User: The target is an alpha-D-phosphohexomutase C-terminal domain-containing protein from Bacteroidota, and the binder is a 94-residue minibinder.

Target sequence: MFLTHLAKENKTVSELRGTYPAYFMGKKKIELTPEIDVDHLLTLMEKEYQNEEISTVDGVKIDFPENWVHLRKSNTEPIIRIYTEAQSQQEADELADRMIEKIKSLI

Starting design: SLSRAQIFLKKFLKDAGGMKKKDFKDLKKRLEILKNTNRPHLLAYTIRSVVDDYNSDLDKEFEKLRKAIYKEAGYKSFEKLVDELIGVVEEFIQ

Predicted complex (target, then binder):
Amino acid sequence: MFLTHLAKENKTVSELRGTYPAYFMGKKKIELTPEIDVDHLLTLMEKEYQNEEISTVDGVKIDFPENWVHLRKSNTEPIIRIYTEAQSQQEADELADRMIEKIKSLI
Amino acid sequence: SLSRAQIFLKKFLKDAGGMKKKDFKDLKKRLEILKNTNRPHLLAYTIRSVVDDYNSDLDKEFEKLRKAIYKEAGYKSFEKLVDELIGVVEEFIQ
Repeated sequence: MFLTHLAKENKTVSELRGTYPAYFMGKKKIELTPEIDVDHLLTLMEKEYQNEEISTVDGVKIDFPENWVHLRKSNTEPIIRIYTEAQSQQEADELADRMIEKIKSLI
Repeated sequence: SLSRAQIFLKKFLKDAGGMKKKDFKDLKKRLEILKNTNRPHLLAYTIRSVVDDYNSDLDKEFEKLRKAIYKEAGYKSFEKLVDELIGVVEEFIQ
């Protein structure tokens, strides 16, 4: 049982999350008009999900228990890029679609 | 020798096309900010989003880079991983 024992001693839960993240990627975008304040929309999204684990180091990243979404404005166009990872492609795509619906509701 | 994450990043940035020296300098600055975060997914997707502004058709190439970043974050310090990737970006600034 050396491999099992070694595995138990080598990694914390946090380190294992860093090593073995969710596998499936979602990628979508929302095209906006130039008059829409994307930074303000991202601030509203941060507030909407304030009870989740949020990082604002680069855009808005919202961590749910088993998946996450990352929202980032484009540097070249009035769009928001939406990236997700989840345990299935369907879950990743559905999360991205829910973020699109939420963001559009805040315009 | 270059790590797998470095090899895949170098190809990914070459395949982006259209990025200029100022874009690579900006990417380097973003990576330096991330060095203290210990968040491999922020590292990977910051790179992805910068490249997407120039070529959004590189999903398979990104998948290789992402997997290498996540794997290497499991056995080297995050600061070392980020510094190695900054080294690749610097080649495009020269």

How does this design sit on the target?

Expert: All structures and binding effects here are computed, not measured. The binder's helix 3 lies across the target's strands, meeting the aromatic Trp68 and Tyr83 and the basic Lys27, Lys61, Arg72 and Arg81. Helix 2 rests against the target loop bearing Val57 and Asp58, while helix 4 reaches target Met25, Lys27 and Glu85. Each variant is compared with the template, the best design so far, which at first is the starting design.

User: What does D53H do in the binder's helix 3?

Expert: Predicted binding is greatly reduced. Binder Asp53 forms a salt bridge with target Arg81 and engages a target loop, hydrogen-bonding to Ser74 and the Asn75 backbone and touching Thr76. The variant cannot be placed reliably, but a bulkier, mostly neutral histidine probably cannot keep that network.

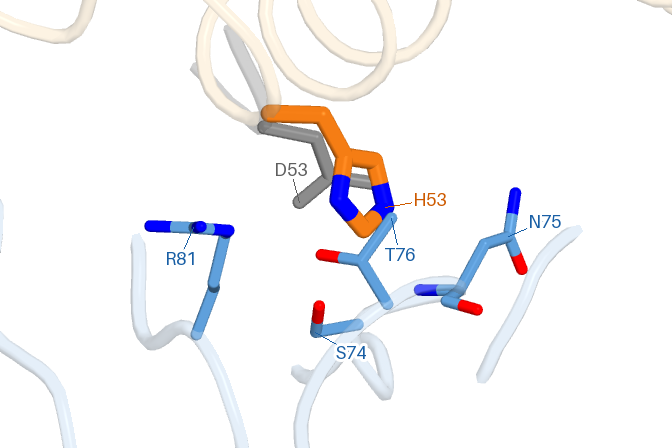
D53H is laid onto the template's pose, with the old side chain gray, the new one orange, and target Ser74, Asn75, Thr76 and Arg81 blue. Throughout, dashed lines are the polar contacts of just the one model drawn; the text counts only contacts that most of the models share.

User: What about Y45F together with D53N?

Expert: The pair comes out behind in the prediction. Binder Tyr45, also in helix 3, lies against target Met25, Trp68 and Tyr83 and hydrogen-bonds to Glu85. Phenylalanine lacks its hydroxyl, and asparagine removes the charge at 53. With no dependable pose and two edits at once, the loss cannot be assigned to either.

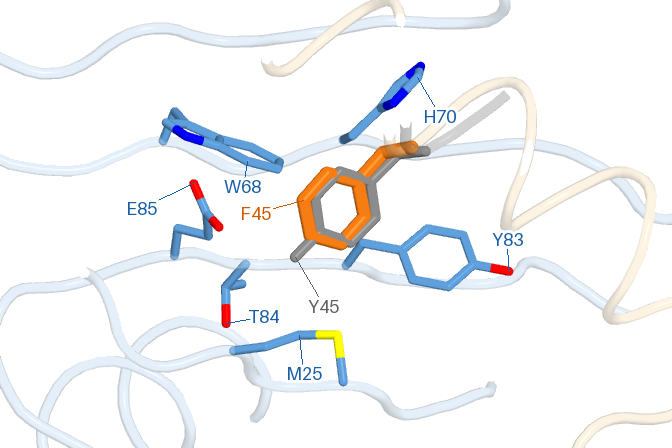
Y45F is shown with target Met25, Trp68, Tyr83 and Glu85.

User: How does H41D fare?

Expert: Predicted binding is improved. Near the start of helix 3, binder His41 hydrogen-bonds to target Lys61 and touches Trp68. Aspartate keeps both neighbors and forms a salt bridge with the lysine, which plausibly outweighs repulsion from the target's nearby Asp63. This variant becomes the template.

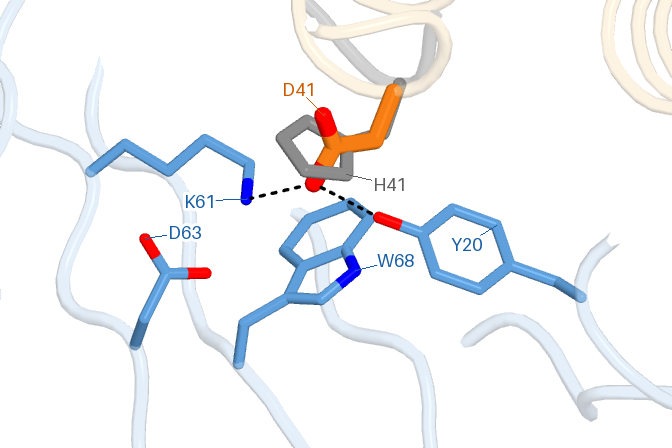
H41D is shown beside target Lys61, Asp63 and Trp68.

User: And D52I?

Expert: It is predicted to be very harmful. Binder Asp52, in helix 3, forms a salt bridge with target Lys27, hydrogen-bonds to Tyr83 and contacts Arg81. The variant has no trustworthy pose, but an isoleucine side chain offers neither charge nor hydrogen bonds, a likely reason for the loss.

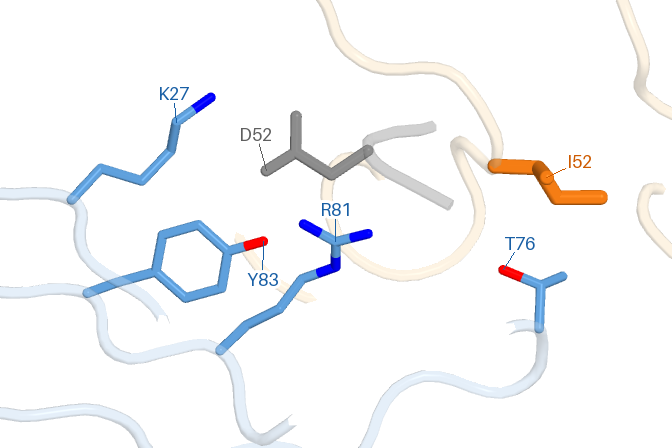
D52I is laid onto the template's pose near target Lys27, Arg81 and Tyr83.

User: What happens with Y45S and D53A combined?

Expert: This variant comes out far behind in the prediction. Serine removes the binder's ring from against target Met25, Trp68 and Tyr83, while alanine removes the carboxylate that, in this template, pairs with target Arg72 and Arg81. The new contacts are uncertain, and this variant cannot separate the two effects.

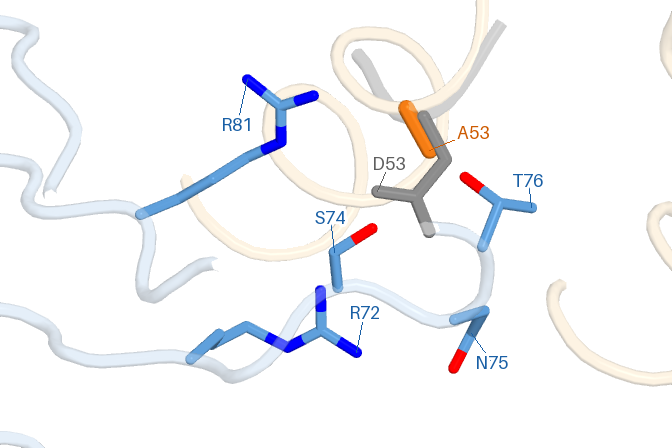
D53A is shown with target Arg72, Ser74, Asn75, Thr76 and Arg81.

User: What does V50E do?

Expert: It is predicted to be strongly deleterious. Binder Val50, in helix 3, only grazes target Arg72. A glutamate might seem a natural partner for that arginine, but no reliable pose emerges, and the contacts do not explain the loss.

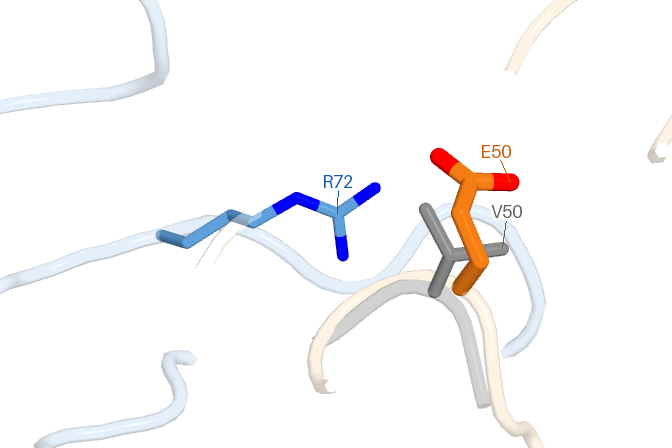
V50E is laid onto the template's pose beside target Arg72.

User: How about R39D with Y45V?

Expert: Together they are predicted to be beneficial. Binder Arg39, in the loop before helix 3, pairs with target Asp63 but sits near the positive Lys61. Aspartate reverses this, pairing with the lysine while sitting near the acid. Binder Val45 gives up the tyrosine's contacts with target Met25 and Glu85 and rests against Trp68, His70 and Tyr83. Meanwhile, binder Asp41 loses its salt bridge to target Lys61. Neither edit can be credited alone, and both enter the template.

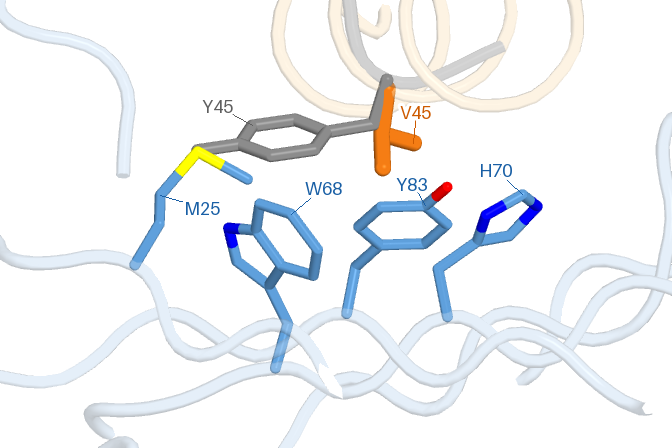
Y45V is shown with the old binder laid onto the new pose, near target Met25, Trp68, His70 and Tyr83.

User: What does D53N do by itself?

Expert: Predicted binding is sharply reduced. Binder Asp53 forms salt bridges with target Arg72 and Arg81. Asparagine still hydrogen-bonds to target Ser74 and Arg81, but loses both bridges and the bond to the Asn75 backbone. Since the two side chains are nearly the same size, the negative charge appears to be what matters.

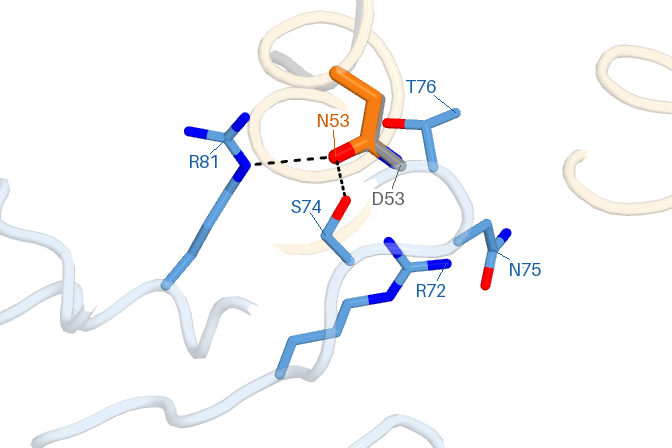
D53N is shown among target Arg72, Ser74, Asn75, Thr76 and Arg81.

User: And D52Q, next door?

Expert: That edit is predicted to be harmful. Glutamine loses the aspartate's salt bridge to target Lys27 and hydrogen bond to Tyr83, and merely brushes those residues and Arg81. The binder also shifts, with its Thr37 and Leu42 leaving target Val57. Polarity alone seems insufficient here.

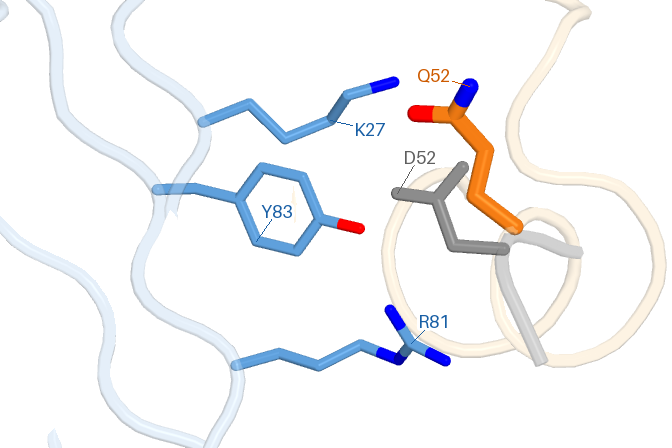
D52Q is shown with target Lys27, Arg81 and Tyr83.

User: What is the effect of V45S?

Expert: It comes out ahead in the prediction. Like valine, binder Ser45 touches target Trp68 and His70, and although it loses contact with Tyr83, it adds a hydrogen bond to the histidine. A small hydroxyl group may suit that polar ring, though contacts also change elsewhere. Ser45 joins the template, and its showing suggests that D53A is the main liability in the earlier pairing with Y45S.

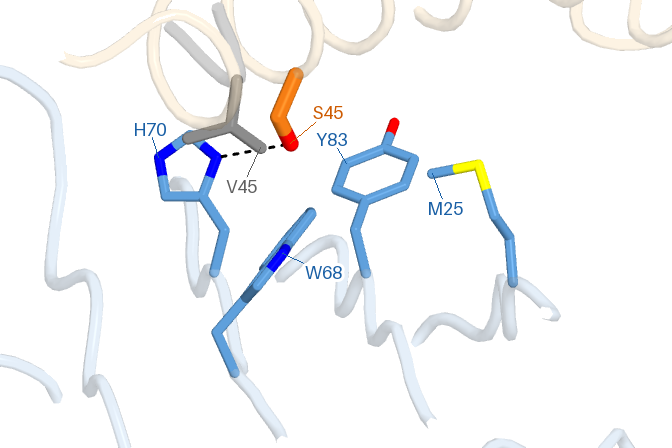
V45S is shown near target Trp68, His70 and Tyr83.

User: What about D39A?

Expert: Predicted binding is reduced. Binder Asp39 pairs with target Lys61, whereas alanine makes only a glancing contact with Val57. New contacts from binder Pro40 and Asp41 to the target's N-terminal end apparently do not compensate. This single edit supports a role for the acid at 39, which stays.

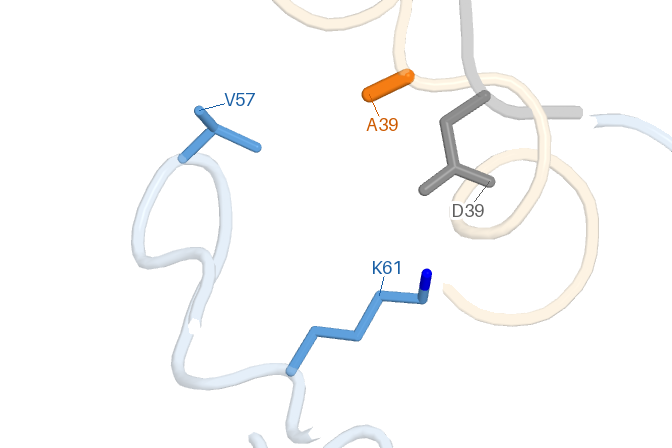
D39A is shown with target Val57 and Lys61.

User: How do R48E and D52G do together?

Expert: They are predicted to be highly deleterious. In helix 3, binder Glu48 replaces the arginine's like-charge encounter with target Lys27 by a salt bridge. Binder Gly52, however, keeps only a backbone hydrogen bond to target Arg81, losing the aspartate's links to Lys27 and Tyr83, and glycine also tends to destabilize helices. The other edits at 52 make D52G the likelier cause, but R48E is not assessed alone.

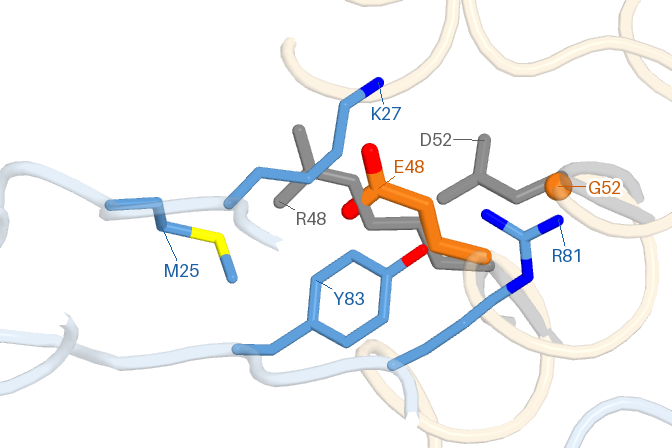
R48E and D52G are shown with target Met25, Lys27, Arg81 and Tyr83.

User: What does D41H, a return to the starting residue, do?

Expert: It is predicted to be helpful. In this template, binder Asp41 touches target Trp68 and pairs with Arg17, but lies near the negative Glu85. Histidine keeps only the tryptophan contact, while binder Pro40 gains target Tyr20 and binder Ser45 gains target Tyr83. Perhaps an acid at 41 pays when it partners target Lys61, and stops paying once binder Asp39 fills that role. His41 is carried forward.

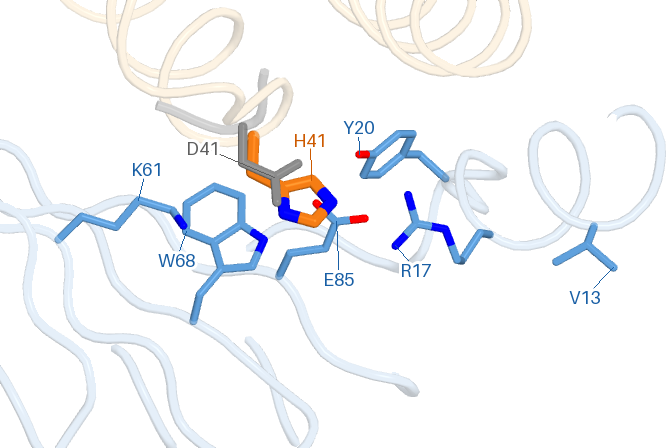
D41H is shown with target Arg17, Tyr20, Lys61, Trp68 and Glu85.

User: And L34M, in helix 2?

Expert: Predicted binding is essentially unchanged. Binder Leu34 hardly reaches target Val57 and Asp58. Methionine settles against that aspartate, and binder Thr46 gains a hydrogen bond to it, but these additions bring no clear advantage. The template keeps leucine.

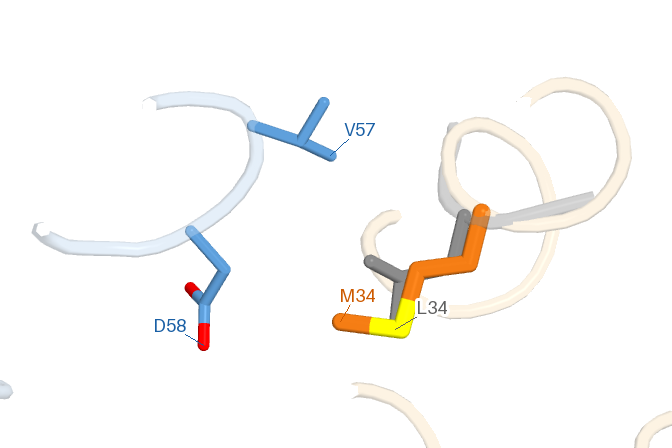
L34M is shown beside target Val57 and Asp58.

User: How does D52I fare on the present template?

Expert: It falls far behind in the prediction. Binder Ile52 lies against target Lys27, Arg81 and Tyr83, but makes none of the aspartate's polar bonds to them. Covering this patch with a hydrophobic side chain seems no substitute for matching its charge.

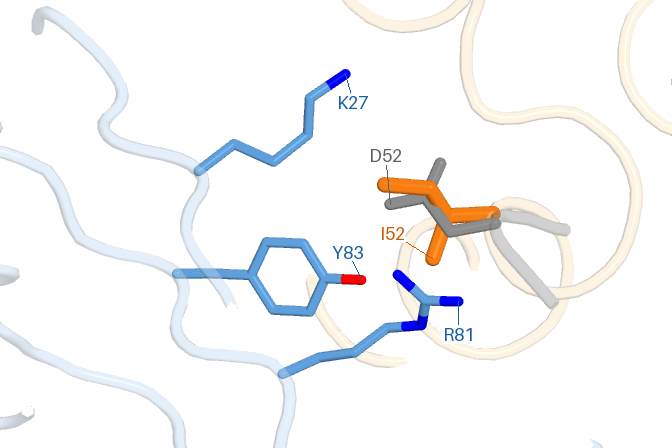
D52I is shown among target Lys27, Arg81 and Tyr83.

User: What about S56E?

Expert: The edit is predicted to be neutral. Binder Ser56, in the loop after helix 3, hydrogen-bonds through its backbone to target Lys27. Glutamate keeps that bond and adds salt bridges to target Lys29 and Arg81. The cost of ordering and desolvating a flexible side chain may cancel their value. Serine stays.

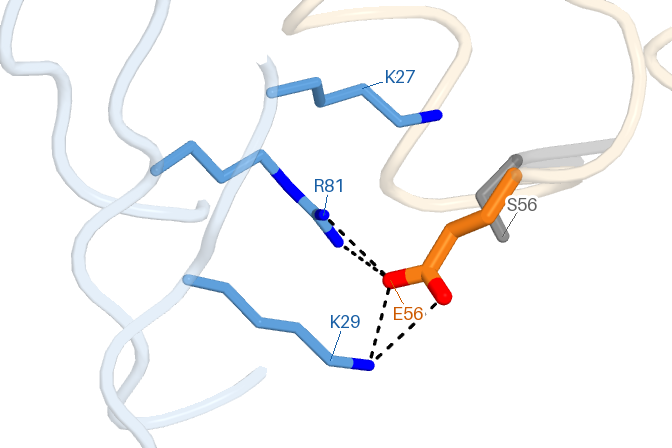
S56E is shown with target Lys27, Lys29 and Arg81.

User: What does S49W do?

Expert: Predicted binding is much reduced. Binder Ser49, in helix 3, hydrogen-bonds to target Arg72 and touches Tyr83. Tryptophan also reaches target Asp58 and Asn75, but loses the hydrogen bond, and binder Ser45 parts from target Tyr83. The large ring probably crowds a polar site.

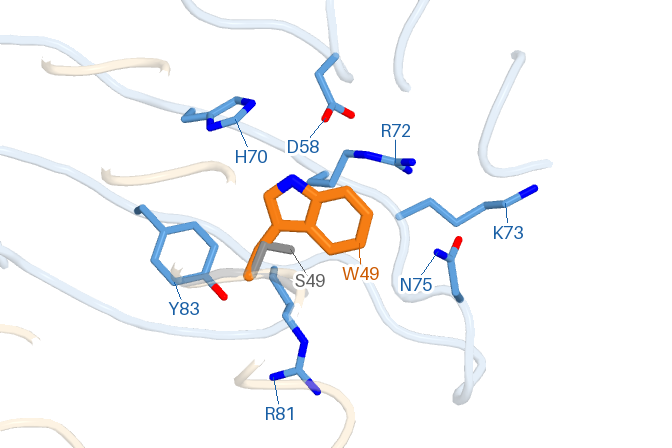
S49W is shown near target Asp58, Arg72, Asn75 and Tyr83.

User: And T46E?

Expert: It is predicted to be severely harmful. Binder Thr46, in helix 3, only skims target Asp58, His70 and Arg72 in this template. Glutamate puts a negative charge against that aspartate, so repulsion is a likely cause. Binder Thr37, Leu42 and Ser45 each lose a contact too, though others form.

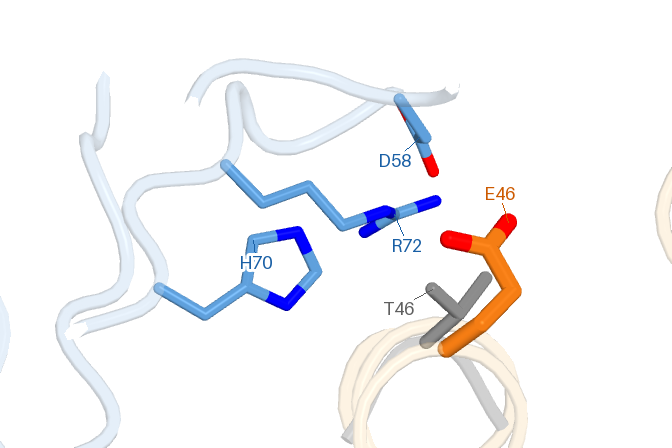
T46E is shown with target Asp58, His70 and Arg72.

User: What about T46N at the same position?

Expert: This one is predicted to be harmless, with no clear gain. Binder Asn46 touches target Asp58 more fully than threonine does and hydrogen-bonds to it. That tolerance suggests glutamate's trouble lies in its charge or extra length. The template keeps threonine.

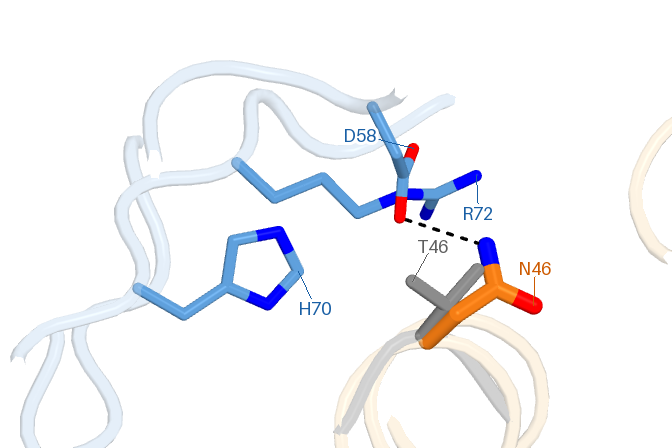
T46N is shown beside target Asp58, His70 and Arg72.

User: Which design is best overall?

Expert: It is the template reached with D41H, which comes out far ahead of the start in the prediction and has a confidently modelled interface. Because position 41 returns to histidine, it differs from the start only by R39D and Y45S.

Final design: SLSRAQIFLKKFLKDAGGMKKKDFKDLKKRLEILKNTNDPHLLASTIRSVVDDYNSDLDKEFEKLRKAIYKEAGYKSFEKLVDELIGVVEEFIQ

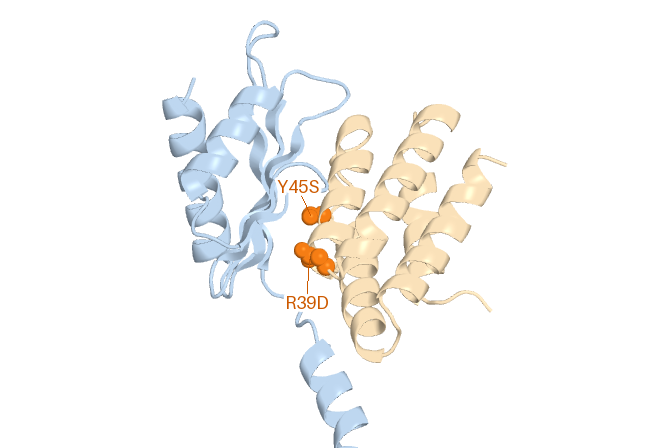
The whole final complex is shown with the target pale blue, the binder pale orange, and the side chains that differ from the start as orange spheres.

User: What does this target want from a binder?

Expert: The predictions favor a helix that presents two aspartates to the target's basic patch. Binder Asp52 meets target Lys27, Arg81 and Tyr83, while binder Asp53 meets target Arg81 and the loop from Ser74 to Thr76. Every variant that replaces either has reduced predicted binding, even with a similar amide.

They also favor small polar side chains along that helix, with binder Ser45 bonding to target His70 and binder Ser49 to target Arg72. An acid facing target Lys61 is preferred, and with aspartate at binder position 39, histidine does better than a second acid at 41. On the flanks, binder Arg30 pairs with target Asp58, and binder Asp59, Phe62, Arg66 and Tyr70 cover target Lys27, Met25 and Glu85, though no edit probes their importance.

The predictions disfavor tryptophan at binder position 49 and glutamate at 46 or 50. They tolerate L34M, T46N and S56E, each of which adds contacts without improving predicted binding, so an extra contact is not enough reason to keep an edit.